Reading a series of nanobody variants against CMO66_06940

The target is the bacterial nucleoid-associated protein CMO66_06940.

Target sequence: MASLNKLMKQAMRAQQQAEEVQAQLSERTVESTSGGGAVKVVAKCDGAIQSIKIDPEALNPDDAEMLEDMLLTAVNTAISQGQSIQREEMGKITSGLGLPGMGM

Starting nanobody, numbered sequentially rather than by an antibody scheme: EVQLVESGGGLVQPGGSLTLSCAASGFTVSGKSMAWYRQAPGKKRELVAGILSGGIPYYMDSVKGRFTISRDNAKNSVYLQMNSLRAEDTAVYYCARLGRRDSSGRYRTHWGQGTLVTVSS

This is the structural model for those sequences.
Amino acid sequence: MASLNKLMKQAMRAQQQAEEVQAQLSERTVESTSGGGAVKVVAKCDGAIQSIKIDPEALNPDDAEMLEDMLLTAVNTAISQGQSIQREEMGKITSGLGLPGMGM
Amino acid sequence: EVQLVESGGGLVQPGGSLTLSCAASGFTVSGKSMAWYRQAPGKKRELVAGILSGGIPYYMDSVKGRFTISRDNAKNSVYLQMNSLRAEDTAVYYCARLGRRDSSGRYRTHWGQGTLVTVSS
């Protein structure tokens, strides 16, 4: 049976570890591209979009519908990839503690 | 009138190849934003590959490296070469002419009738 002090120290280490992983995720990026690189989206693994770059050749008004589709796909792909990395990294912390669903 | 007619679909084994064709009439494919979409049963229609009006091709990640879109201006046609086919590529494939918003703020997208591709052992 663990003492209250031991449980508190374990919780504090888990909280510190989660904060460190979250800080790493904000520095870790994923890139998604569409149109052979005509659209590039970089997302941070913490959920923020860092940059969107569009080749000027894709800025023709006659391509607006296709550009919107390329952007939608690239953005959603980048976010999904970042979310997968976030879930994987946070899962390592929670699986090591037997406390699934620890909020981060 | 604008028409797009797809052909080349069929039944193929995993790992096989197919070439889809899209014959256009009522407009020239040169200088137009052209794309292939697909719709699997129970799924929404999704973009597969396209050619920007300036000729730049693009591919969704799920098909990049396996599919190639091309345009033949002399035949007024667009093609989709599909290699290394997988079961998840099974869908009705649609050729589309994409464009810009009209005065009502809507796109006037033109679609073909679709061609069925089935990848099954």

Every statement about binding here is a prediction from a modelled interface, with structures and outcomes alike computed rather than measured.

1. What happens when the starting binder takes p.Ser33Thr and p.Arg100His together? Ser33, in CDR1, rests against target Asp63 and hydrogen-bonds to it, while Arg100, in CDR3, lies on target Pro61 and forms a salt bridge with Asp62. Result: the modelled interaction gets weaker, and the starting design remains the incumbent, the best so far. The variant has no reliable modelled position. Mostly neutral histidine would probably lose the salt bridge, but either replacement could be responsible.

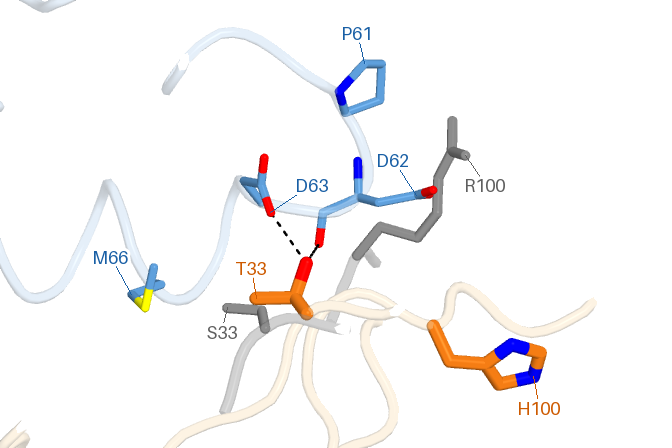
Replacements p.Ser33Thr and p.Arg100His near target Pro61, Asp62, Asp63 and Met66, with old side chains gray, new ones orange and target residues blue. The close-ups each come from a single predicted structure, whose polar contacts are dashed; some don't hold up in repeat predictions, and the text doesn't count them.

2. How does p.Ser33Arg fare alone, putting a positive charge where the binder's serine bonds to target Asp63? Result: this variant is predicted to bind far more weakly and is set aside. Its placement on the target is uncertain. Opposite charges attract, but arginine may simply be too long for the space that serine occupies.

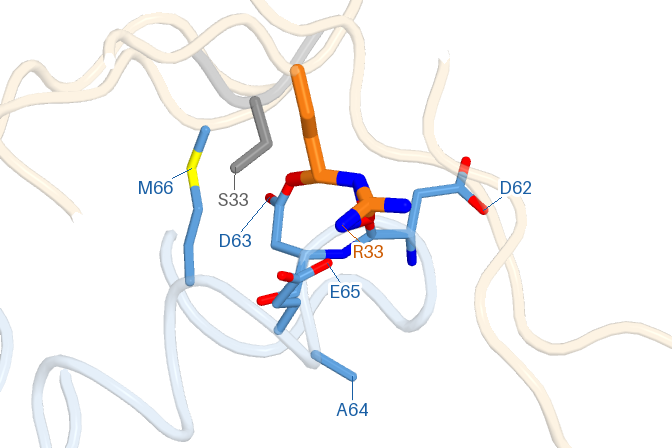
Replacement p.Ser33Arg beside the target stretch from Asp62 to Met66.

3. What do p.Ser33Ala and p.Ser53Thr do as a pair? Both binder serines hydrogen-bond to target Asp63, with Ser53, in CDR2, using its backbone as well as its side chain. Result: predicted binding is about level, and the incumbent stays. Ala33 only grazes target Asp62, Asp63 and Met66, whereas Thr53 keeps the serine's bonds and also fits against Asp62 and Asp63. A loss at one position may offset a gain at the other.

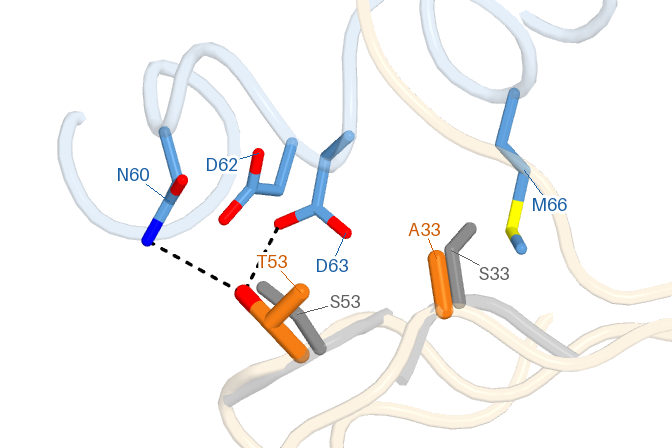
Replacements p.Ser33Ala and p.Ser53Thr with target Asn60, Asp62, Asp63 and Met66.

4. What if p.Ser53Thr comes with p.Tyr59Pro instead? In the binder's CDR2, Ser53 bonds to target Asp63, and Tyr59 has no lasting contact. Result: the modelled interaction gets stronger, and both replacements enter the incumbent. Thr53 again adds packing against target Asp62 and Asp63. Pro59 makes a backbone-to-backbone hydrogen bond with target Gly35, and binder Met60 settles against target Ser34 and Met70. Proline may hold this stretch in a useful shape, though its share cannot be separated from threonine's.

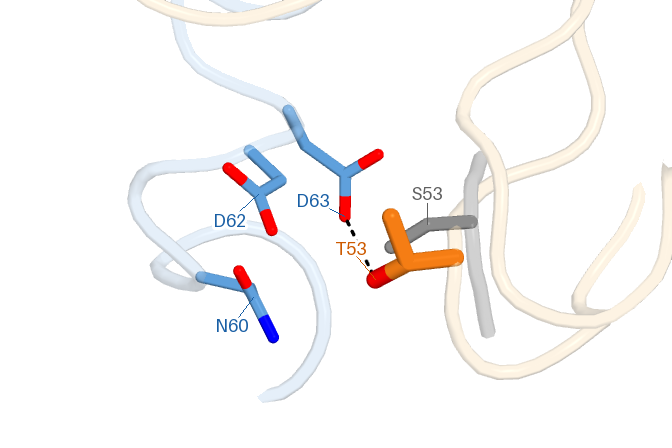
Replacement p.Ser53Thr next to target Asn60, Asp62 and Asp63.

5. How does CDR3 respond to p.Leu98Arg with p.Gly99Leu? Binder Leu98 sits against target Glu65 and Met66, and Gly99 hydrogen-bonds through its backbone to Glu65. Result: predicted binding falls sharply, so neither is kept. No dependable arrangement of the complex emerges. Arginine may suit the greasy methionine poorly, or a side chain at position 99 may block the backbone's close approach.

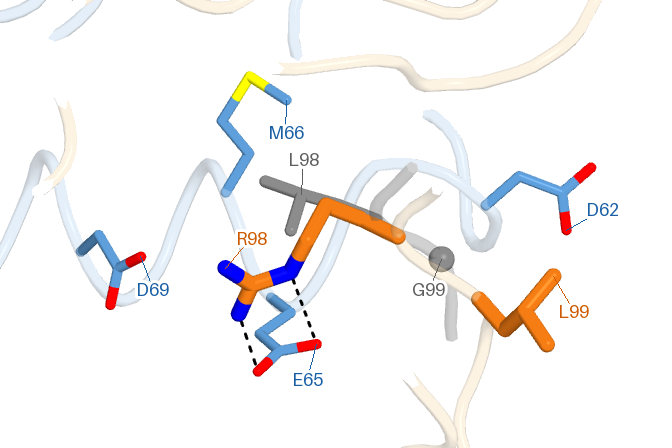
Replacements p.Leu98Arg and p.Gly99Leu among target Asp62, Glu65, Met66 and Asp69.

6. What follows from p.Gly54Ile and p.Thr109Ile? Gly54, in CDR2, has no regular partner, while Thr109, in CDR3, touches and hydrogen-bonds to target Glu65. Result: the modelled interaction gets much weaker, and the incumbent holds. Ile54 reaches target Glu57, but Ile109 hardly meets Glu65. Binder Gly99 loses its bond to the Glu65 backbone, and binder Thr53 and Met60 part from target Asp62 and Ser34, respectively. Removing the hydroxyl beside a glutamate is a plausible cost, although Ile54 may contribute.

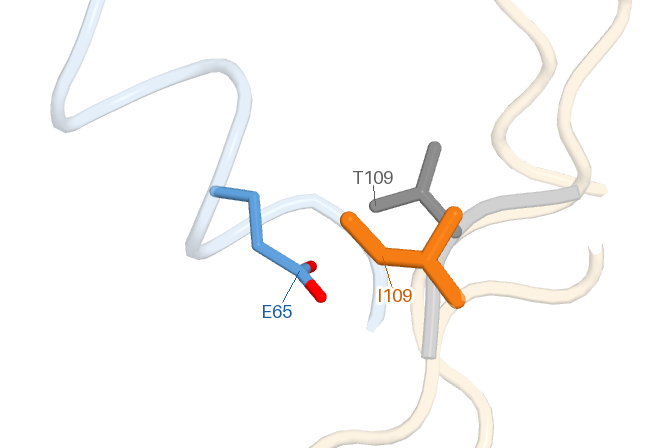
Replacement p.Thr109Ile facing target Glu65.

7. What is the effect of aromatic rings in CDR2, through p.Leu52Tyr and p.Gly54His? Binder Leu52 lies against target Ala58, Asp63 and Met66, and Gly54 makes no consistent contact. Result: the variant is predicted to bind more tightly and becomes the incumbent. Tyr52 keeps leucine's partners, adds target Asn60 and Met70, and hydrogen-bonds to the Ala58 backbone. His54 bonds to the backbone of target Glu57. Elsewhere, binder Thr53 bonds to target Asn60, and binder Asp61 to the target's Gly36 backbone. The added hydrogen bonding may help, but this round alone cannot credit either replacement.

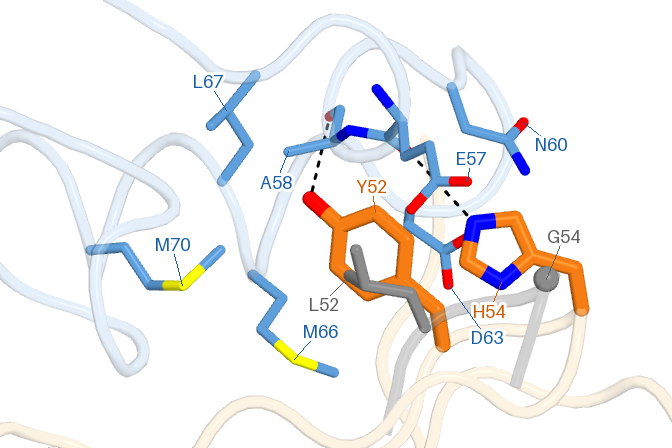
Replacements p.Leu52Tyr and p.Gly54His with target Glu57, Ala58, Asn60, Asp63, Met66 and Met70.

8. What does p.His54Ser do, exchanging the ring that bonds to the target's Glu57 backbone for a short polar group? Result: a much weaker modelled interaction leaves His54 in place. Ser54 finds no stable partner. Binder Ser33 regains packing on target Asp63, but Tyr52 loses its bond to target Ala58 and its contact with Asn60, and Pro59 loses its bond to target Gly35. Serine probably lacks the reach to secure the loop as histidine does.

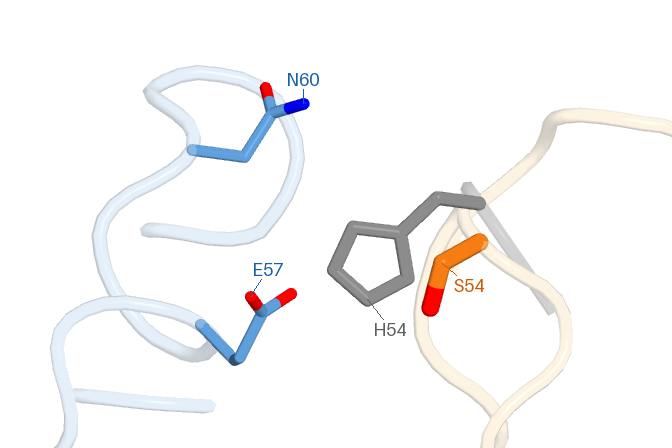
Replacement p.His54Ser near target Glu57 and Asn60.

9. How do p.Gly50Trp and p.Ile56Arg fare in CDR2? Binder Gly50 just brushes target Met66, and Ile56 leans on target Glu57. Result: the pair is predicted to bind far more weakly and is dropped. The model cannot place this variant with confidence. Arginine could in principle pair with the glutamate, but tryptophan may not fit where there was no side chain, and their effects cannot be told apart.

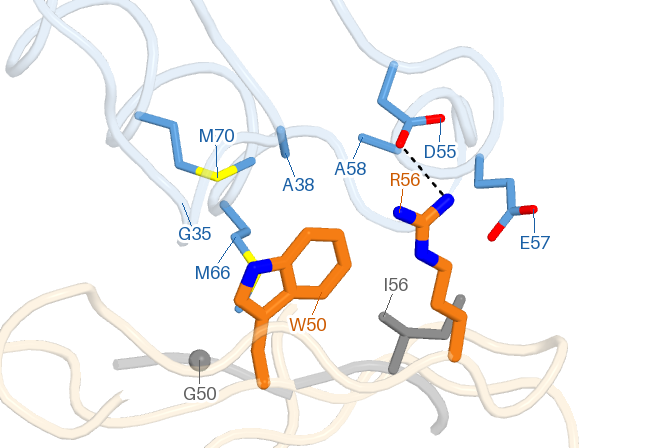
Replacements p.Gly50Trp and p.Ile56Arg amid target residues including Glu57, Ala58, Met66 and Met70.

10. What about p.His54Val, a branched hydrocarbon in place of the histidine bonded to target Glu57? Result: the modelled interaction weakens greatly, and the incumbent is unchanged. Val54 makes no persistent contact. Binder Tyr52 loses its bond to target Ala58, and both Tyr52 and Thr53 let go of target Asn60. New packing, such as binder Leu47 on target Met70, does not compensate. As with serine, the likely cost is the missing bond to the Glu57 backbone.

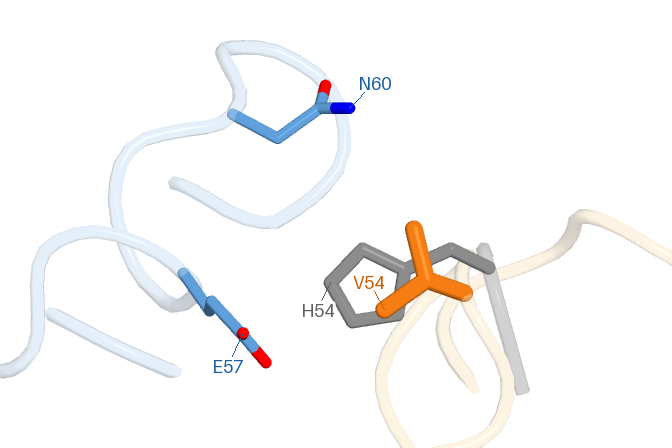
Replacement p.His54Val beside target Glu57 and Asn60.

11. What comes of p.Arg100Tyr, at the binder arginine that covers target Pro61 and Asp62 and forms a salt bridge with the latter? Result: predicted binding is far weaker, so Arg100 stays. The new contacts are too uncertain to describe. Tyrosine offers a broad surface but no positive charge, which suggests that pairing with Asp62 matters here.

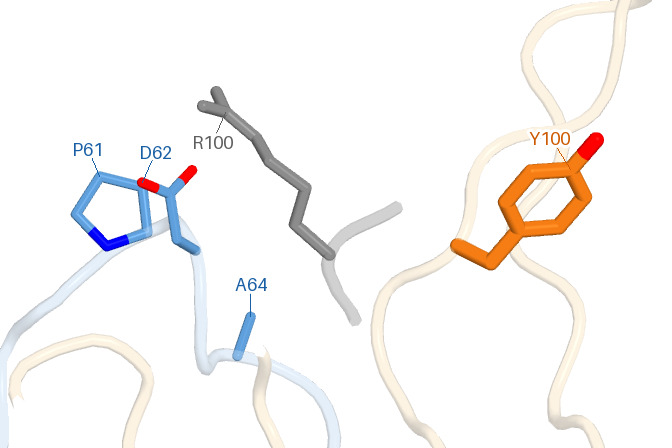
Replacement p.Arg100Tyr, laid onto the earlier design's pose, with target Pro61, Asp62 and Ala64.

12. How does the binder take p.Thr53Gly with p.Arg100Asn? Thr53 bonds to target Asn60 and Asp63, and Arg100 pairs with target Asp62. Result: the modelled interaction gets much weaker, and both are discarded. Gly53 has no steady hold on the target. Asn100 touches target Asp62 and bonds to the backbones of Pro61 and Ala64, but the salt bridge is gone. Among other shifts, binder Tyr52 leaves target Asp63 and Met70, and Pro59 loses its bond to target Gly35. The new hydrogen bonds apparently cannot cover the combined losses.

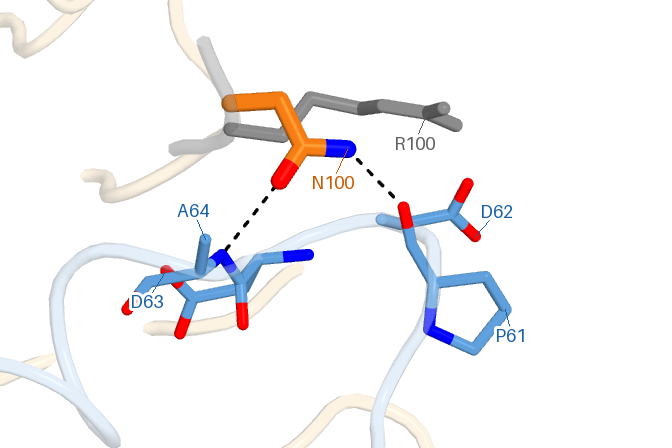
Replacement p.Arg100Asn along target Pro61, Asp62, Asp63 and Ala64.

13. What does p.Ser33Asp change, at the binder serine that hydrogen-bonds to target Asp63? Result: this design is predicted to bind much more weakly, and Ser33 is retained. Asp33 bonds to target Asn60 but brings its negative charge close to Asp63. Binder Thr53 loses its own bond to Asn60, and Tyr52 moves off target Asp63 and Met70. Repulsion between the carboxylates is the likely cause, and together with round 2 it points to a small, neutral residue here.

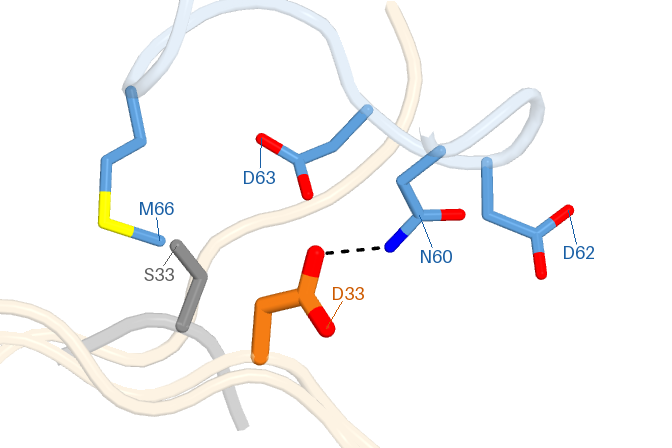
Replacement p.Ser33Asp with target Asn60, Asp62, Asp63 and Met66.

14. How does p.Thr109Asn compare, swapping one polar group for another where the binder both touches and bonds to target Glu65? Result: predicted binding drops steeply, and the incumbent stands. Asn109 keeps a hydrogen bond to Glu65 but not the packing. Binder Tyr37 loses its packing on target Asp69 and Tyr52 its bond to target Ala58, while binder Leu47 and His54 gain contacts. Threonine may supply shape as well as a hydroxyl, though the contacts hardly explain so large a change.

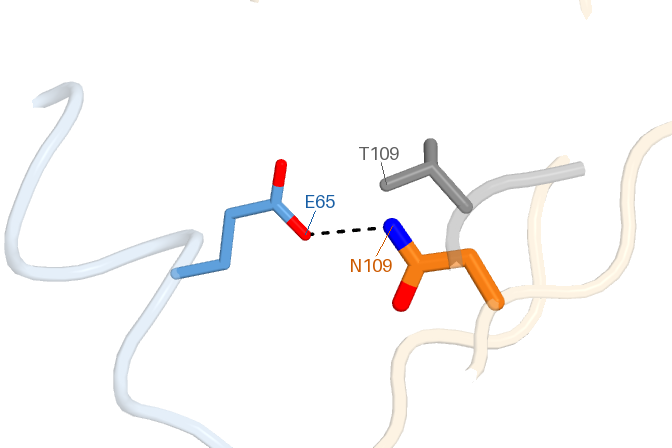
Replacement p.Thr109Asn opposite target Glu65.

15. What happens with p.Gly50Met and p.Arg101His? Binder Gly50 skims target Met66, and Arg101, in CDR3, forms a salt bridge with target Glu68. Result: the modelled interaction is far weaker, and neither replacement carries forward. There is no trustworthy pose to inspect. Crowding at position 50 would agree with round 9, but loss of the salt bridge is also plausible.

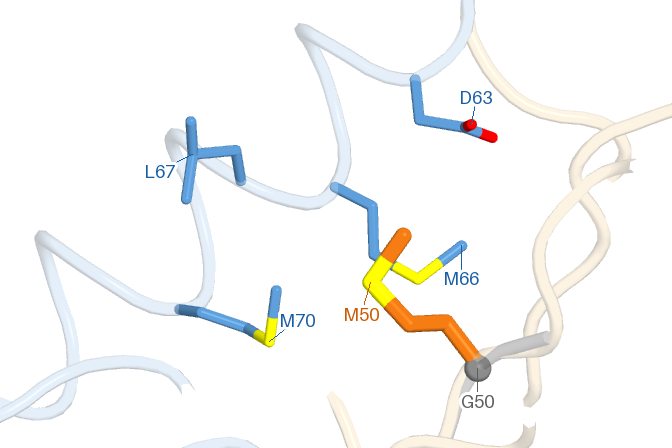
Replacement p.Gly50Met, laid onto the earlier design's pose, with target Asp63, Met66, Leu67 and Met70.

16. What does p.Tyr52Ala do? It removes a binder ring that lies against target Ala58, Asn60, Asp63, Met66 and Met70 and bonds to the Ala58 backbone. Result: the variant is predicted to bind more tightly and takes over as the incumbent. Ala52 makes only glancing contact with target Asp63 and Met66, and binder Ser33 again rests on Asp63. The contacts do not explain the gain, though a smaller residue might let its neighbours settle with less strain.

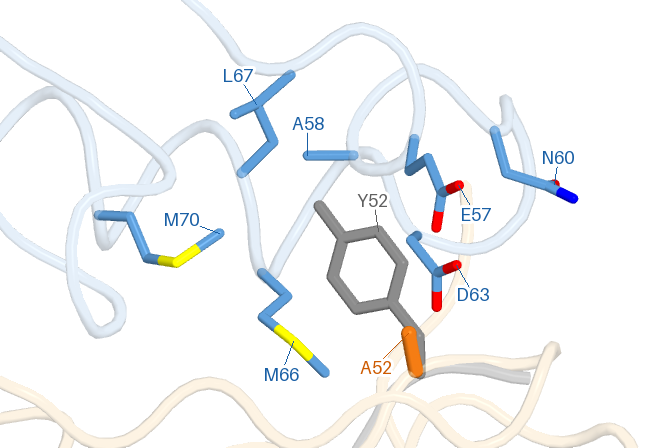
Replacement p.Tyr52Ala among target residues including Ala58, Asn60, Asp63, Met66 and Met70.

17. How do p.Ser33Lys and p.Tyr58Met fare together? Binder Ser33 touches and bonds to target Asp63, while Tyr58, in CDR2, nestles against target Gly35, Ala38, Ala58 and Met70. Result: the modelled interaction gets much weaker, and the incumbent remains. The variant's position on the target is unresolved. Lysine may be too long, as arginine seems to be, and methionine may not replace the flat ring, but neither effect is isolated.

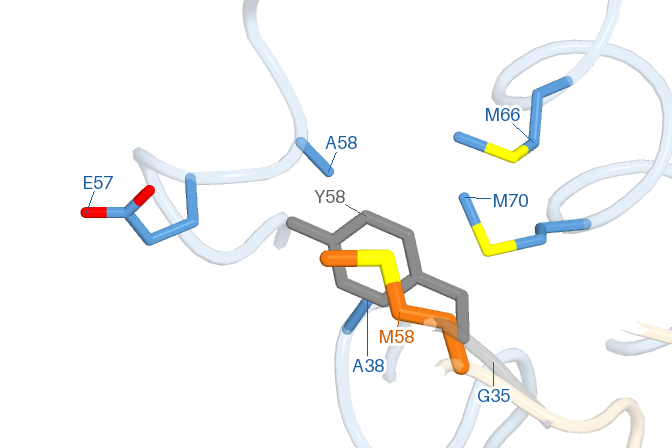
Replacement p.Tyr58Met near target residues including Gly35, Ala38, Ala58 and Met70.

The best design overall is the incumbent from round 16, which is predicted to bind far more tightly than the start. Relative to that sequence, it carries p.Leu52Ala, p.Ser53Thr, p.Gly54His and p.Tyr59Pro, and its interface is modelled with confidence.

Final nanobody: EVQLVESGGGLVQPGGSLTLSCAASGFTVSGKSMAWYRQAPGKKRELVAGIATHGIPYPMDSVKGRFTISRDNAKNSVYLQMNSLRAEDTAVYYCARLGRRDSSGRYRTHWGQGTLVTVSS

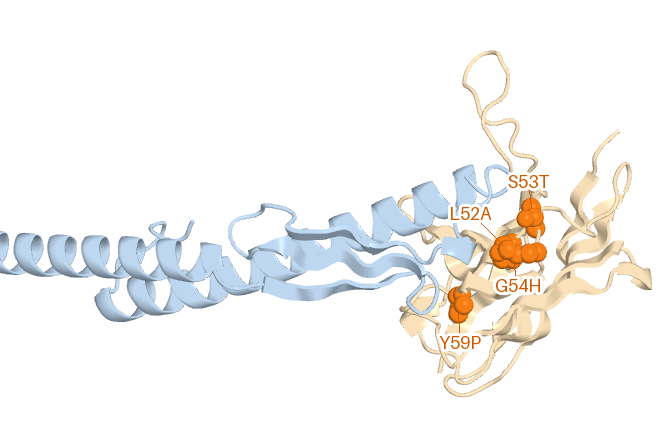
The whole final complex, with the target pale blue, the binder pale orange and side chains that differ from the start as orange spheres.

On this acidic target surface, the predictions favor hydrogen-bond donors and selectively placed positive charge. In the binder's CDR3, that means arginines at 100 and 101, paired with target Asp62 and Glu68, although only Arg100 is tested alone. Target Glu65 is held by binder Leu98, Tyr107, Thr109 and the Gly99 backbone, with threonine preferred to asparagine at 109. Around target Asp63, the favored binder residues are small and neutral, as Ser33 and Thr53 are.

In CDR2, the predictions favor histidine at 54, which reaches the backbone of target Glu57, and alanine over tyrosine at 52 despite the ring's wider contacts. Binder Tyr58, Pro59 and Met60 supply packing and backbone hydrogen bonds around the target's Gly35 loop and Met70, while framework Tyr37 bonds to target Asp69.

The predictions argue against either charge at binder position 33, serine or valine at 54, and loss of the charge at 100. Larger side chains at Gly50 and Gly99 also look best avoided, though that evidence comes only from paired replacements.